# Substitutions in a minibinder for a Klebsiella HepT-like protein

The target was a HepT-like ribonuclease domain-containing protein from Klebsiella, possibly a single domain of it.

Target sequence: NADKNRDLIYGTFMNSFRMLERKLGMLYSSIYNNRVVNKLANEQQINSKKIKVHVPISRMLRDLVSSGIIDPYFGEEISSIIRYRNALVHTTETDPSQKMVDRISIVIEKINGIFREQFPDFINK

Starting binder sequence: MSIRELLREAAEAFIEDDNEKVIKAAEEILKRSDEISDEIREMVEFILKTLKSGGEISPEDQGKIARAFAVAAKNA

Structure prediction before any mutation:
């Protein structure tokens, strides 16, 4: 019974973490794709191959914080969730926590809000 | 409903991860293909093909498309 509950919380957290990754990726791509296109336009010598950029979640987060899109306090909250996920996956000493499932749900909704802020004239009307 | 409002609805549905709403809005936008650019039409067709087949739109594509829809709606 306790093992069943542990497995359920683990699975729920991991599904929510995948959603967090998707939300950060969506936000990151909406902002930084113009920079990649501008860089390629300035460097005409790379037009023979399309560049597929896969950016790890920690790098996406650092870039979003440094640009001011995500404030540092919220950035640290996301970082702590990433560290928790890494501990959960790589050790047997970290237990799945319903509190972390609840936290990540709140974080996801905050990211949705940040995305909407990038397009205020569009989404708010 | 205006094409501007349909494009806004599609972008909001992307934010909410509501595939049913995305498909519905995309179908309505496609019915009015003469009111959108070829670029937007191709994106709408890609969305419909991918989602109706049970596929998933990558976060990279989702961000690009949402931005394109927002720009198109603002200019419409």
């Amino acid at each position: 019974n306790a093992d069943k509950n542990r497995d359920l919380i683990y699975g729920t957290f991991m599904n929510s973490f995948r959603m967090l990754e998707r939300k950060l990726g969506m936000l990151y791509s909406s902002i930084y794709n113009n920079r990649v296109v501008n860089k390629l336009a300035n460097e005409q010598q790379i037009n023979s191959k399309k560049i597929k950029v896969h950016v790890p979640i920690s790098r996406m987060l650092r870039d979003l914080v440094s640009s001011g899109i995500i404030d540092p306090y919220f950035g640290e909250e996301i970082s702590s969730i990433i560290r928790y996920r890494n501990a959960l996956v790589h050790t047997t000493e970290t237990d799945p926590s319903q509190k972390m499932v609840d936290r990540i749900s709140i974080v996801i909704e905050k990211i949705n809000g940040i995305f909407r802020e990038q397009f205020p004239d569009f989404i708010n009307k | 409903m205006s094409i501007r409002e349909l494009l806004r609805e599609a972008a909001e549905a992307f934010i909410e991860d509501d595939n049913e709403k995305v498909i519905k809005a995309a179908e309505e936008i496609l019915k009015r293909s003469d009111e959108i650019s070829d670029e937007i039409r191709e994106m709408v067709e890609f969305i419909l093909k991918t989602l109706k087949s049970g596929g998933e739109i990558s976060p990279e594509d989702q961000g690009k498309i949402a931005r394109a829809f927002a720009v198109a709606a603002k200019n419409a």

All structures, and all judgments of how a substitution affected binding, came from computation rather than measurement.

## Step 1: R67Y and A70D

Together, R67Y and A70D were computed to be unfavorable. Binder Arg67 had rested against target Phe119, and Ala70 against target Phe119 and Phe122. The variant could not be placed reliably. A carboxylate beside these aromatic rings may have been costly, although the tyrosine could also have contributed.

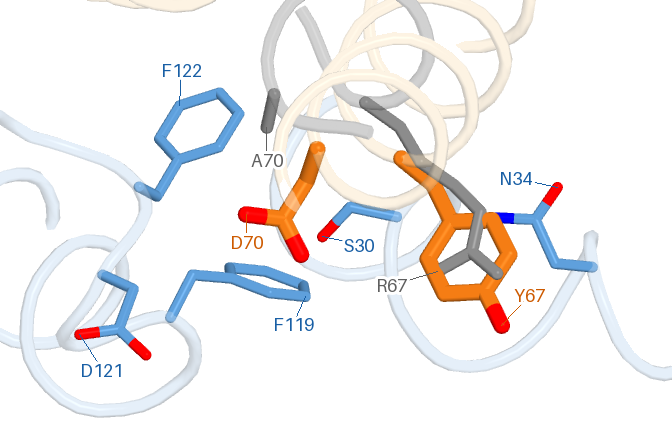
R67Y and A70D near target Phe119 and Phe122, with old side chains gray, new ones orange and target residues blue. Throughout, dashed lines are the polar contacts of just the one model drawn; a bond that most other predictions lack is treated as absent in the text.

## Step 2: I15K, D17A and G63E

The combination I15K, D17A and G63E was predicted to be strongly deleterious. Binder Ile15 had packed against target Asn112, Phe115 and Arg116, while its backbone hydrogen-bonded to target Lys23, the salt-bridge partner of binder Asp17. Binder Gly63 had only grazed the target. No dependable complex emerged, perhaps because charge entered a packing site as the salt bridge disappeared.

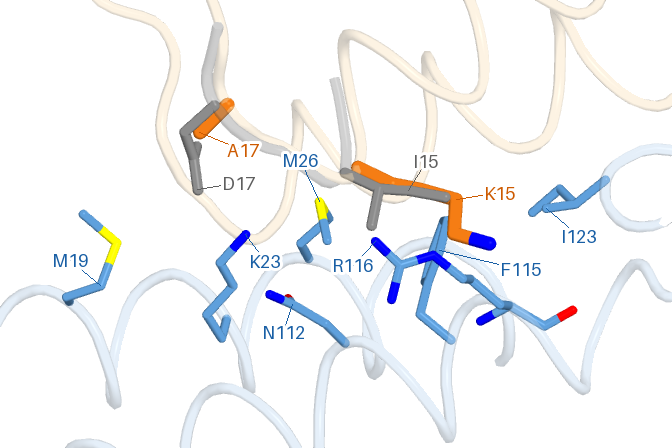
I15K and D17A overlaid on the parent complex, near target Lys23, Phe115 and Arg116.

## Step 3: I15Q, D17P and K74E

The calculation heavily disfavored I15Q with D17P and K74E, leaving the binding mode unresolved. Glutamine made binder position 15 polar, and proline removed the charge that paired with target Lys23. Binder Lys74 had lain just within reach of target Asp121, which a glutamate might repel.

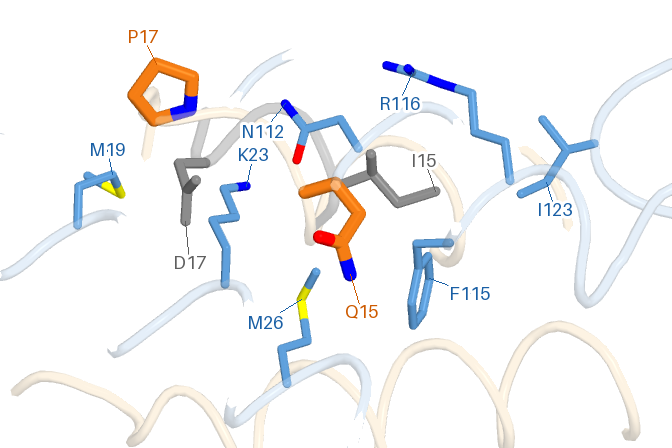
I15Q and D17P overlaid on the parent complex, near target Lys23, Asn112 and Phe115.

## Step 4: E12A, R67E and A73V

With E12A, R67E and A73V, the design was much less likely to bind, by the model. Alanine could not keep the salt bridge from binder Glu12 to target Arg116, and glutamate replaced the arginine lying on target Phe119. Binder Ala73 had made no consistent contact. The variant's placement was uncertain, and the effects could not be separated.

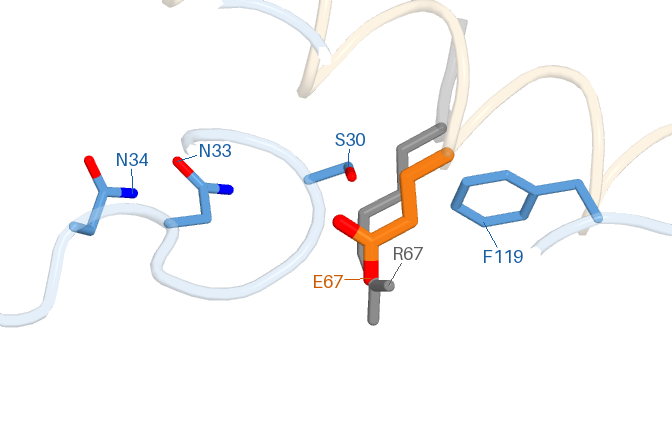
R67E near target Ser30, Asn33 and Phe119.

## Step 5: E56Q and Q62E

E56Q paired with Q62E was predicted to be harmful. Binder Glu56 had formed salt bridges with target Arg18 and Arg22, while binder Gln62 hydrogen-bonded to that Arg22 and touched target Met26. The swap preserved net charge but gave no trustworthy complex, possibly because it moved a carboxylate beside the nonpolar methionine.

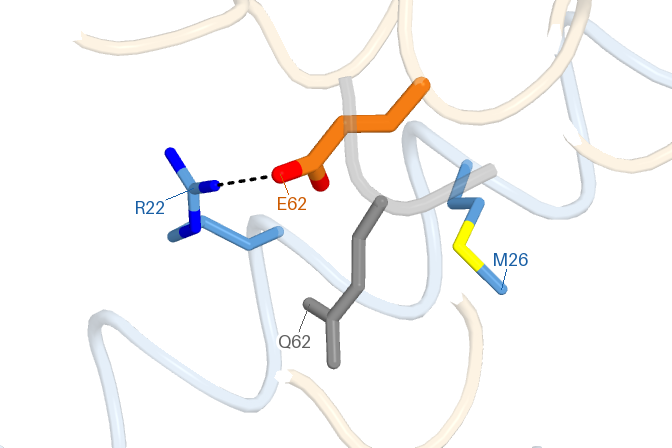
Q62E near target Arg22 and Met26.

## Step 6: F14D

F14D alone was computed to be highly unfavorable. Binder Phe14 had only brushed target Lys23 and Met26, so its contacts hardly explained why the variant found no clear docking position. The ring may have supported the binder's own fold, a role aspartate would fill poorly.

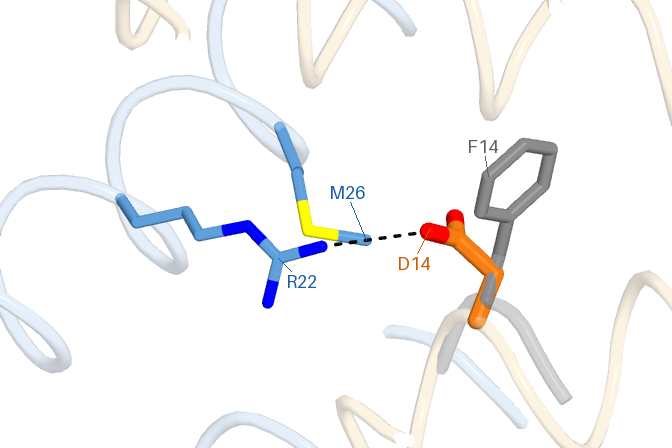
F14D near target Arg22 and Met26.

## Step 7: E12K

E12K was predicted to be deleterious. It replaced the binder's acidic partner for target Arg116 with a positive charge, and the complex became ill-defined. This isolated substitution suggested that the salt bridge was useful.

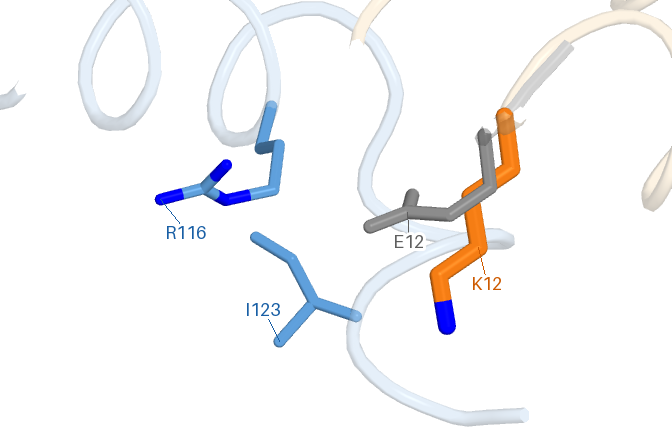
E12K near target Arg116 and Ile123.

## Step 8: E16R and P59V

E16R with P59V was strongly disfavored by the calculation, which settled on no reliable arrangement. Binder Glu16 had sat at the edge of target Arg116, where arginine could be repelled. Binder Pro59 had fitted against target Arg22 and Gly25, and valine may have altered both that fit and the local backbone. The starting design remained the parent sequence.

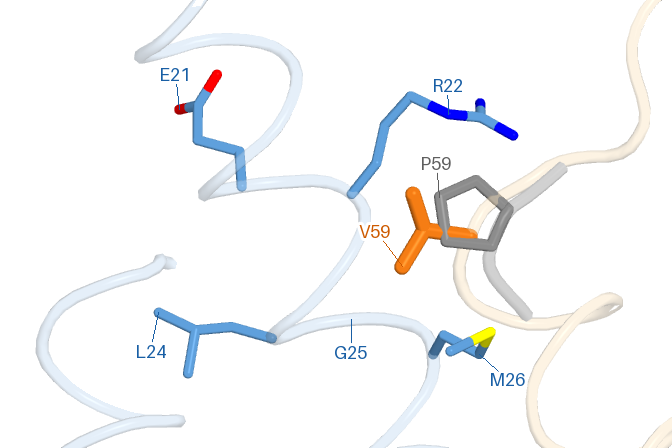
P59V overlaid on the parent complex, near target Arg22, Gly25 and Met26.

## Step 9: E56R

E56R was computed to be favorable, and the variant became the parent sequence. The local chemistry did not explain this, since salt bridges to target Arg18 and Arg22 gave way to neighboring positive charges.

Adjustments elsewhere may have compensated. Binder Asp17, Pro59 and Arg67 gained packing against target Met19, Met26 and Phe115, respectively. However, binder Gln62 lost its hydrogen bond to target Arg22, and binder Arg8 and Ala66 no longer packed against target Phe122 and Phe115, respectively.

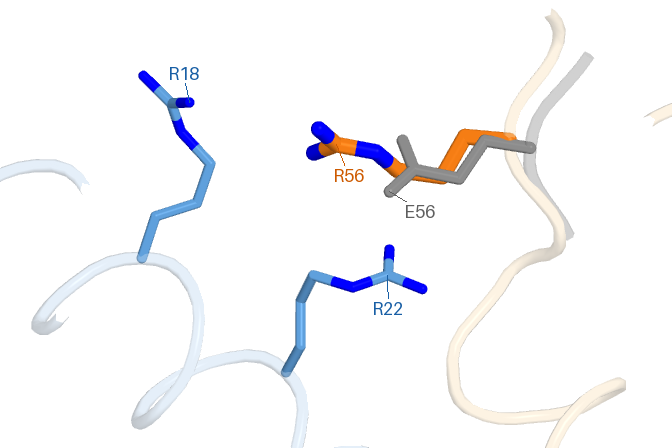
E56R near target Arg18 and Arg22.

## Step 10: I15L, P59K and G63M

Combining I15L, P59K and G63M was predicted to be very harmful, and no convincing complex formed. Binder Ile15 had been nestled among target Met26, Asn112, Phe115 and Phe122, where leucine offered similar hydrophobicity but a different shape. Lysine brought positive charge toward target Arg22, and methionine may have crowded the space near target Met26 and Ser30.

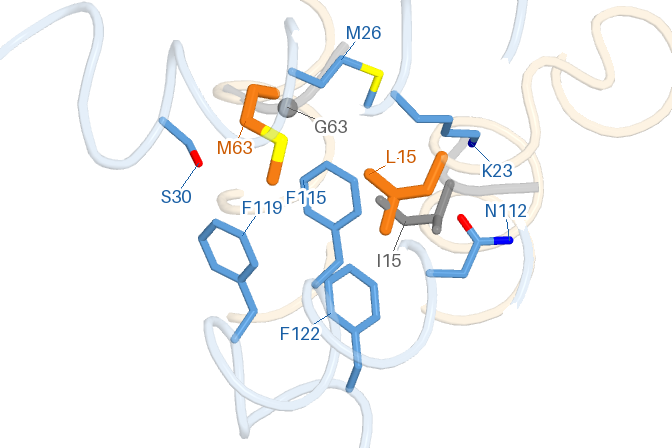
I15L and G63M near target Met26, Ser30, Phe115 and Phe122.

## Step 11: A11S, A66Q and R67L

A11S, A66Q and R67L made the design far less likely to bind, by the model. Binder Ala11 had packed against target Phe122, Ala66 had skimmed it, and Arg67 had lain across target Phe115 and Phe119. The variant's position was indeterminate. Two new polar groups and a shorter side chain at 67 plausibly suited this aromatic surface poorly.

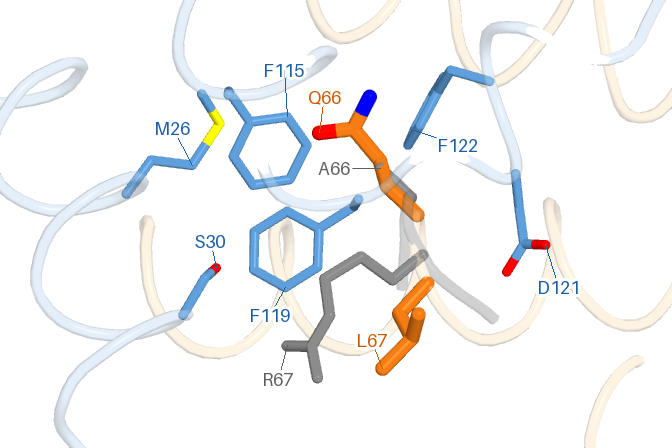
A66Q and R67L overlaid on the parent complex, near target Phe115, Phe119 and Phe122.

## Step 12: I15E

By itself, I15E was predicted to be severely deleterious, with no reliable binding mode. Binder Ile15 had faced a largely nonpolar site that included target Met26, Phe115 and Phe122. Stripping water from a carboxylate there was probably too costly, even with basic target residues nearby.

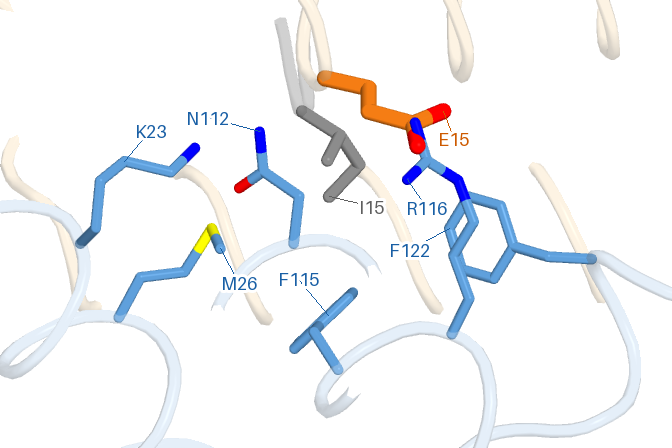
I15E overlaid on the parent complex, near target Met26, Phe115 and Phe122.

## Step 13: D17N, R67K and V71L

The calculation strongly disfavored D17N, R67K and V71L together and could not orient the binder with confidence. Asparagine removed the charge facing target Lys23. Lysine lacked arginine's flat guanidinium group, which can lie against rings such as target Phe115 and Phe119. Binder Val71 had made only glancing contact with target Asp121.

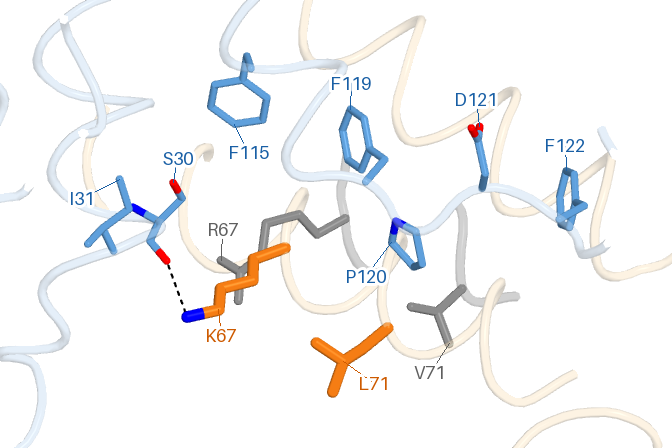
R67K and V71L near target Phe115, Phe119 and Asp121.

## Step 14: I15M and R67K

I15M with R67K was computed to be very unfavorable, again without a well-defined complex. Hydrophobicity at binder position 15 and positive charge at 67 both survived. Side-chain shape against the target's phenylalanines therefore seemed to matter at one or both positions.

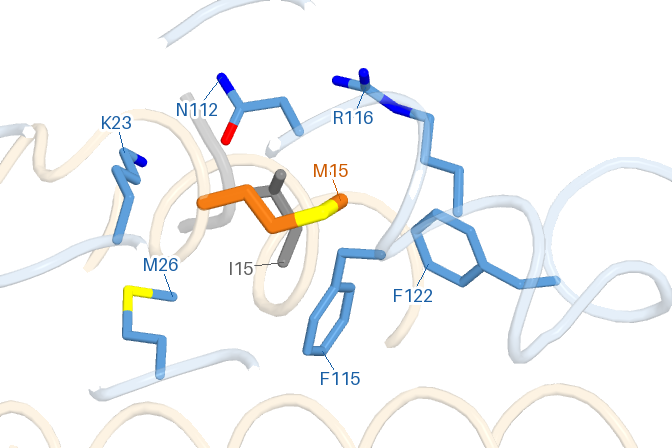
I15M near target Met26, Phe115 and Phe122.

## Step 15: R8S and E16T

R8S with E16T was predicted to be highly harmful, and the binder shifted on the target. Binder Arg8 had hydrogen-bonded to the backbone of target Asp121 and Asn124 and touched target Lys125. Serine instead packed against target Phe122 and bonded to its backbone.

Binder Thr16 lost the salt bridge that Glu16 made with target Arg116 in the parent complex. Binder Arg67 left target Phe115 and gained a hydrogen bond to the target's Ser30 backbone. The new contacts apparently did not offset the losses.

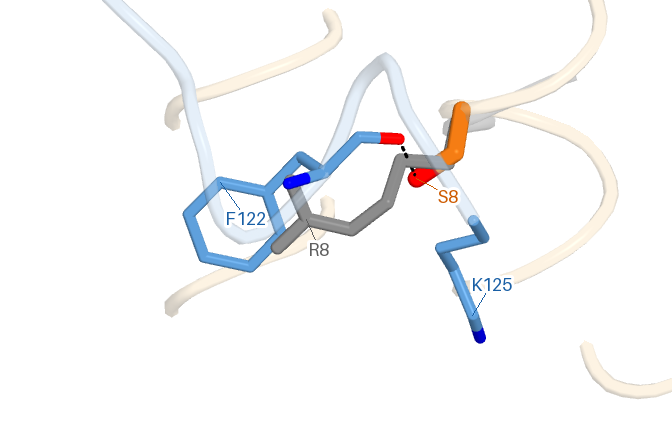
R8S near target Phe122 and Lys125, with the parent binder overlaid on the new complex.

## Step 16: R56Q, G63L and V71N

The set R56Q, G63L and V71N was much less likely to bind, by the model, and its docking was unresolved. Glutamine removed the positive charge beside target Arg18 and Arg22, while asparagine changed a marginal contact with target Asp121. Leucine may have been too bulky where binder Gly63 approached target Met26, Ser30 and Phe115.

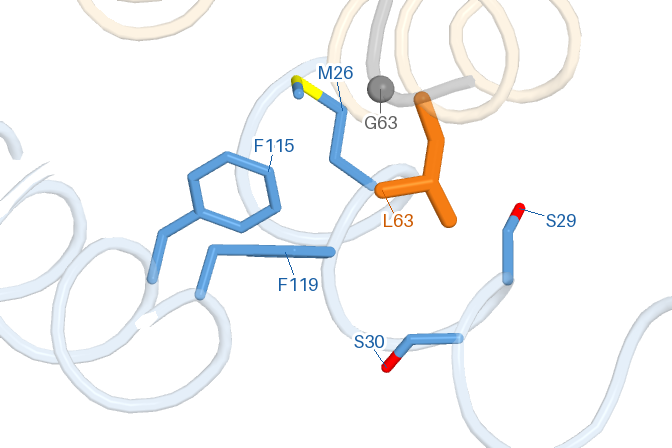
G63L near target Met26, Ser30 and Phe115.

## Step 17: K64V and A66F

K64V with A66F was predicted to be beneficial, and both entered the parent sequence. Binder Lys64 and Ala66 had made only faint contacts. Now Val64 packed against target Asn33 and Val37, and Phe66 against target Met26, Phe115, Gln118 and Phe119. Better coverage of nonpolar surface was a likely explanation, though neither substitution was tested alone.

The binder also shifted. Its Glu60 gained a backbone hydrogen bond to target Ser29, and its Ala70 reached target Phe119. Binder Ile15 traded target Met26 and Phe122 for Arg116, whose salt bridge with binder Glu16 was lost.

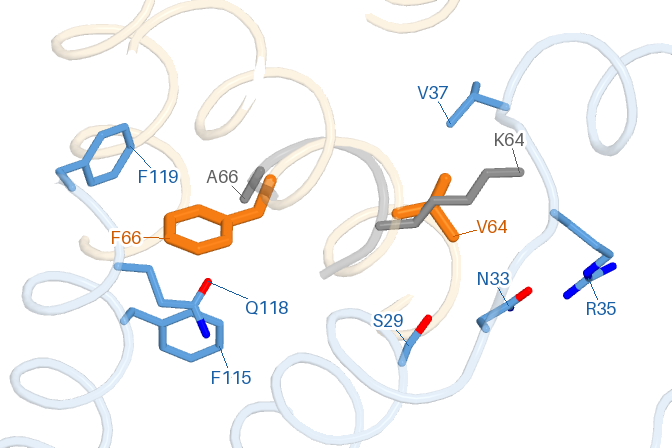
K64V and A66F near target Asn33, Val37, Phe115 and Phe119, with the parent binder overlaid on the new complex.

## Step 18: R4K, R8G and E42P

R4K, R8G and E42P were favored by the calculation and were carried forward. Binder positions 4 and 8 were peripheral both before and after, and binder Pro42 kept the packing against target Asn38 while losing glutamate's hydrogen bond.

Elsewhere, binder Glu5 gained a backbone hydrogen bond to target Asn124, and binder Ile15 and Ala70 both packed against target Phe122. The smaller residue at 8 may have allowed a closer approach, but the credit belonged to the set.

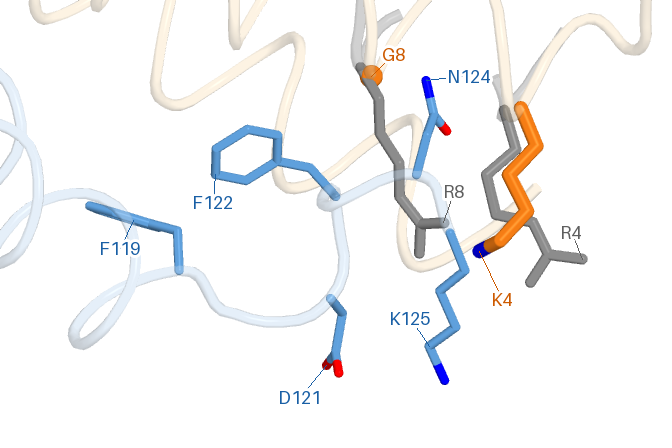
R4K and R8G near target Asp121, Phe122 and Asn124.

## The resulting design

The best design carried R4K, R8G, E42P, E56R, K64V and A66F. It was computed to be far more favorable than the starting binder, with a confidently predicted interface.

Final binder sequence: MSIKELLGEAAEAFIEDDNEKVIKAAEEILKRSDEISDEIRPMVEFILKTLKSGGRISPEDQGVIFRAFAVAAKNA

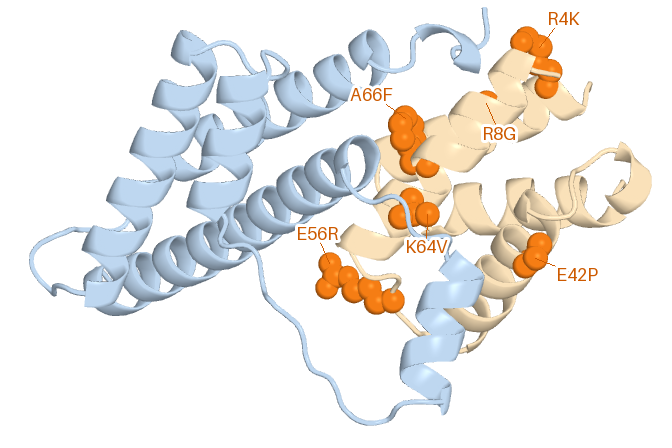
The final complex, with the target pale blue, the binder pale orange and side chains that differ from the start as orange spheres.

## What the target wanted from a binder

The predictions favored nonpolar coverage of target Met26, Phe115, Phe119 and Phe122. The binder supplied this with a branched isoleucine at 15, an aromatic ring at 66 and small alanines at 11, 70 and 73. Its Arg67 lay against target Phe119 and hydrogen-bonded to the target backbone. Alongside, binder Pro59 fitted against target Arg22 and Gly25, and binder Val64 against target Asn33.

At the rim, the favored design paired binder Glu12 with target Arg116 and binder Lys74 with target Asp121. Charge matching was an imperfect guide, however, because arginine was preferred to glutamate at binder position 56, beside the target's own arginines.

The clearest substitutions to avoid, each disfavored on its own, were E12K, F14D and I15E. Every variant that replaced binder Asp17, Pro59, Gly63 or Arg67 was also disfavored, but always with other substitutions present, so the predictions supported keeping those residues more tentatively.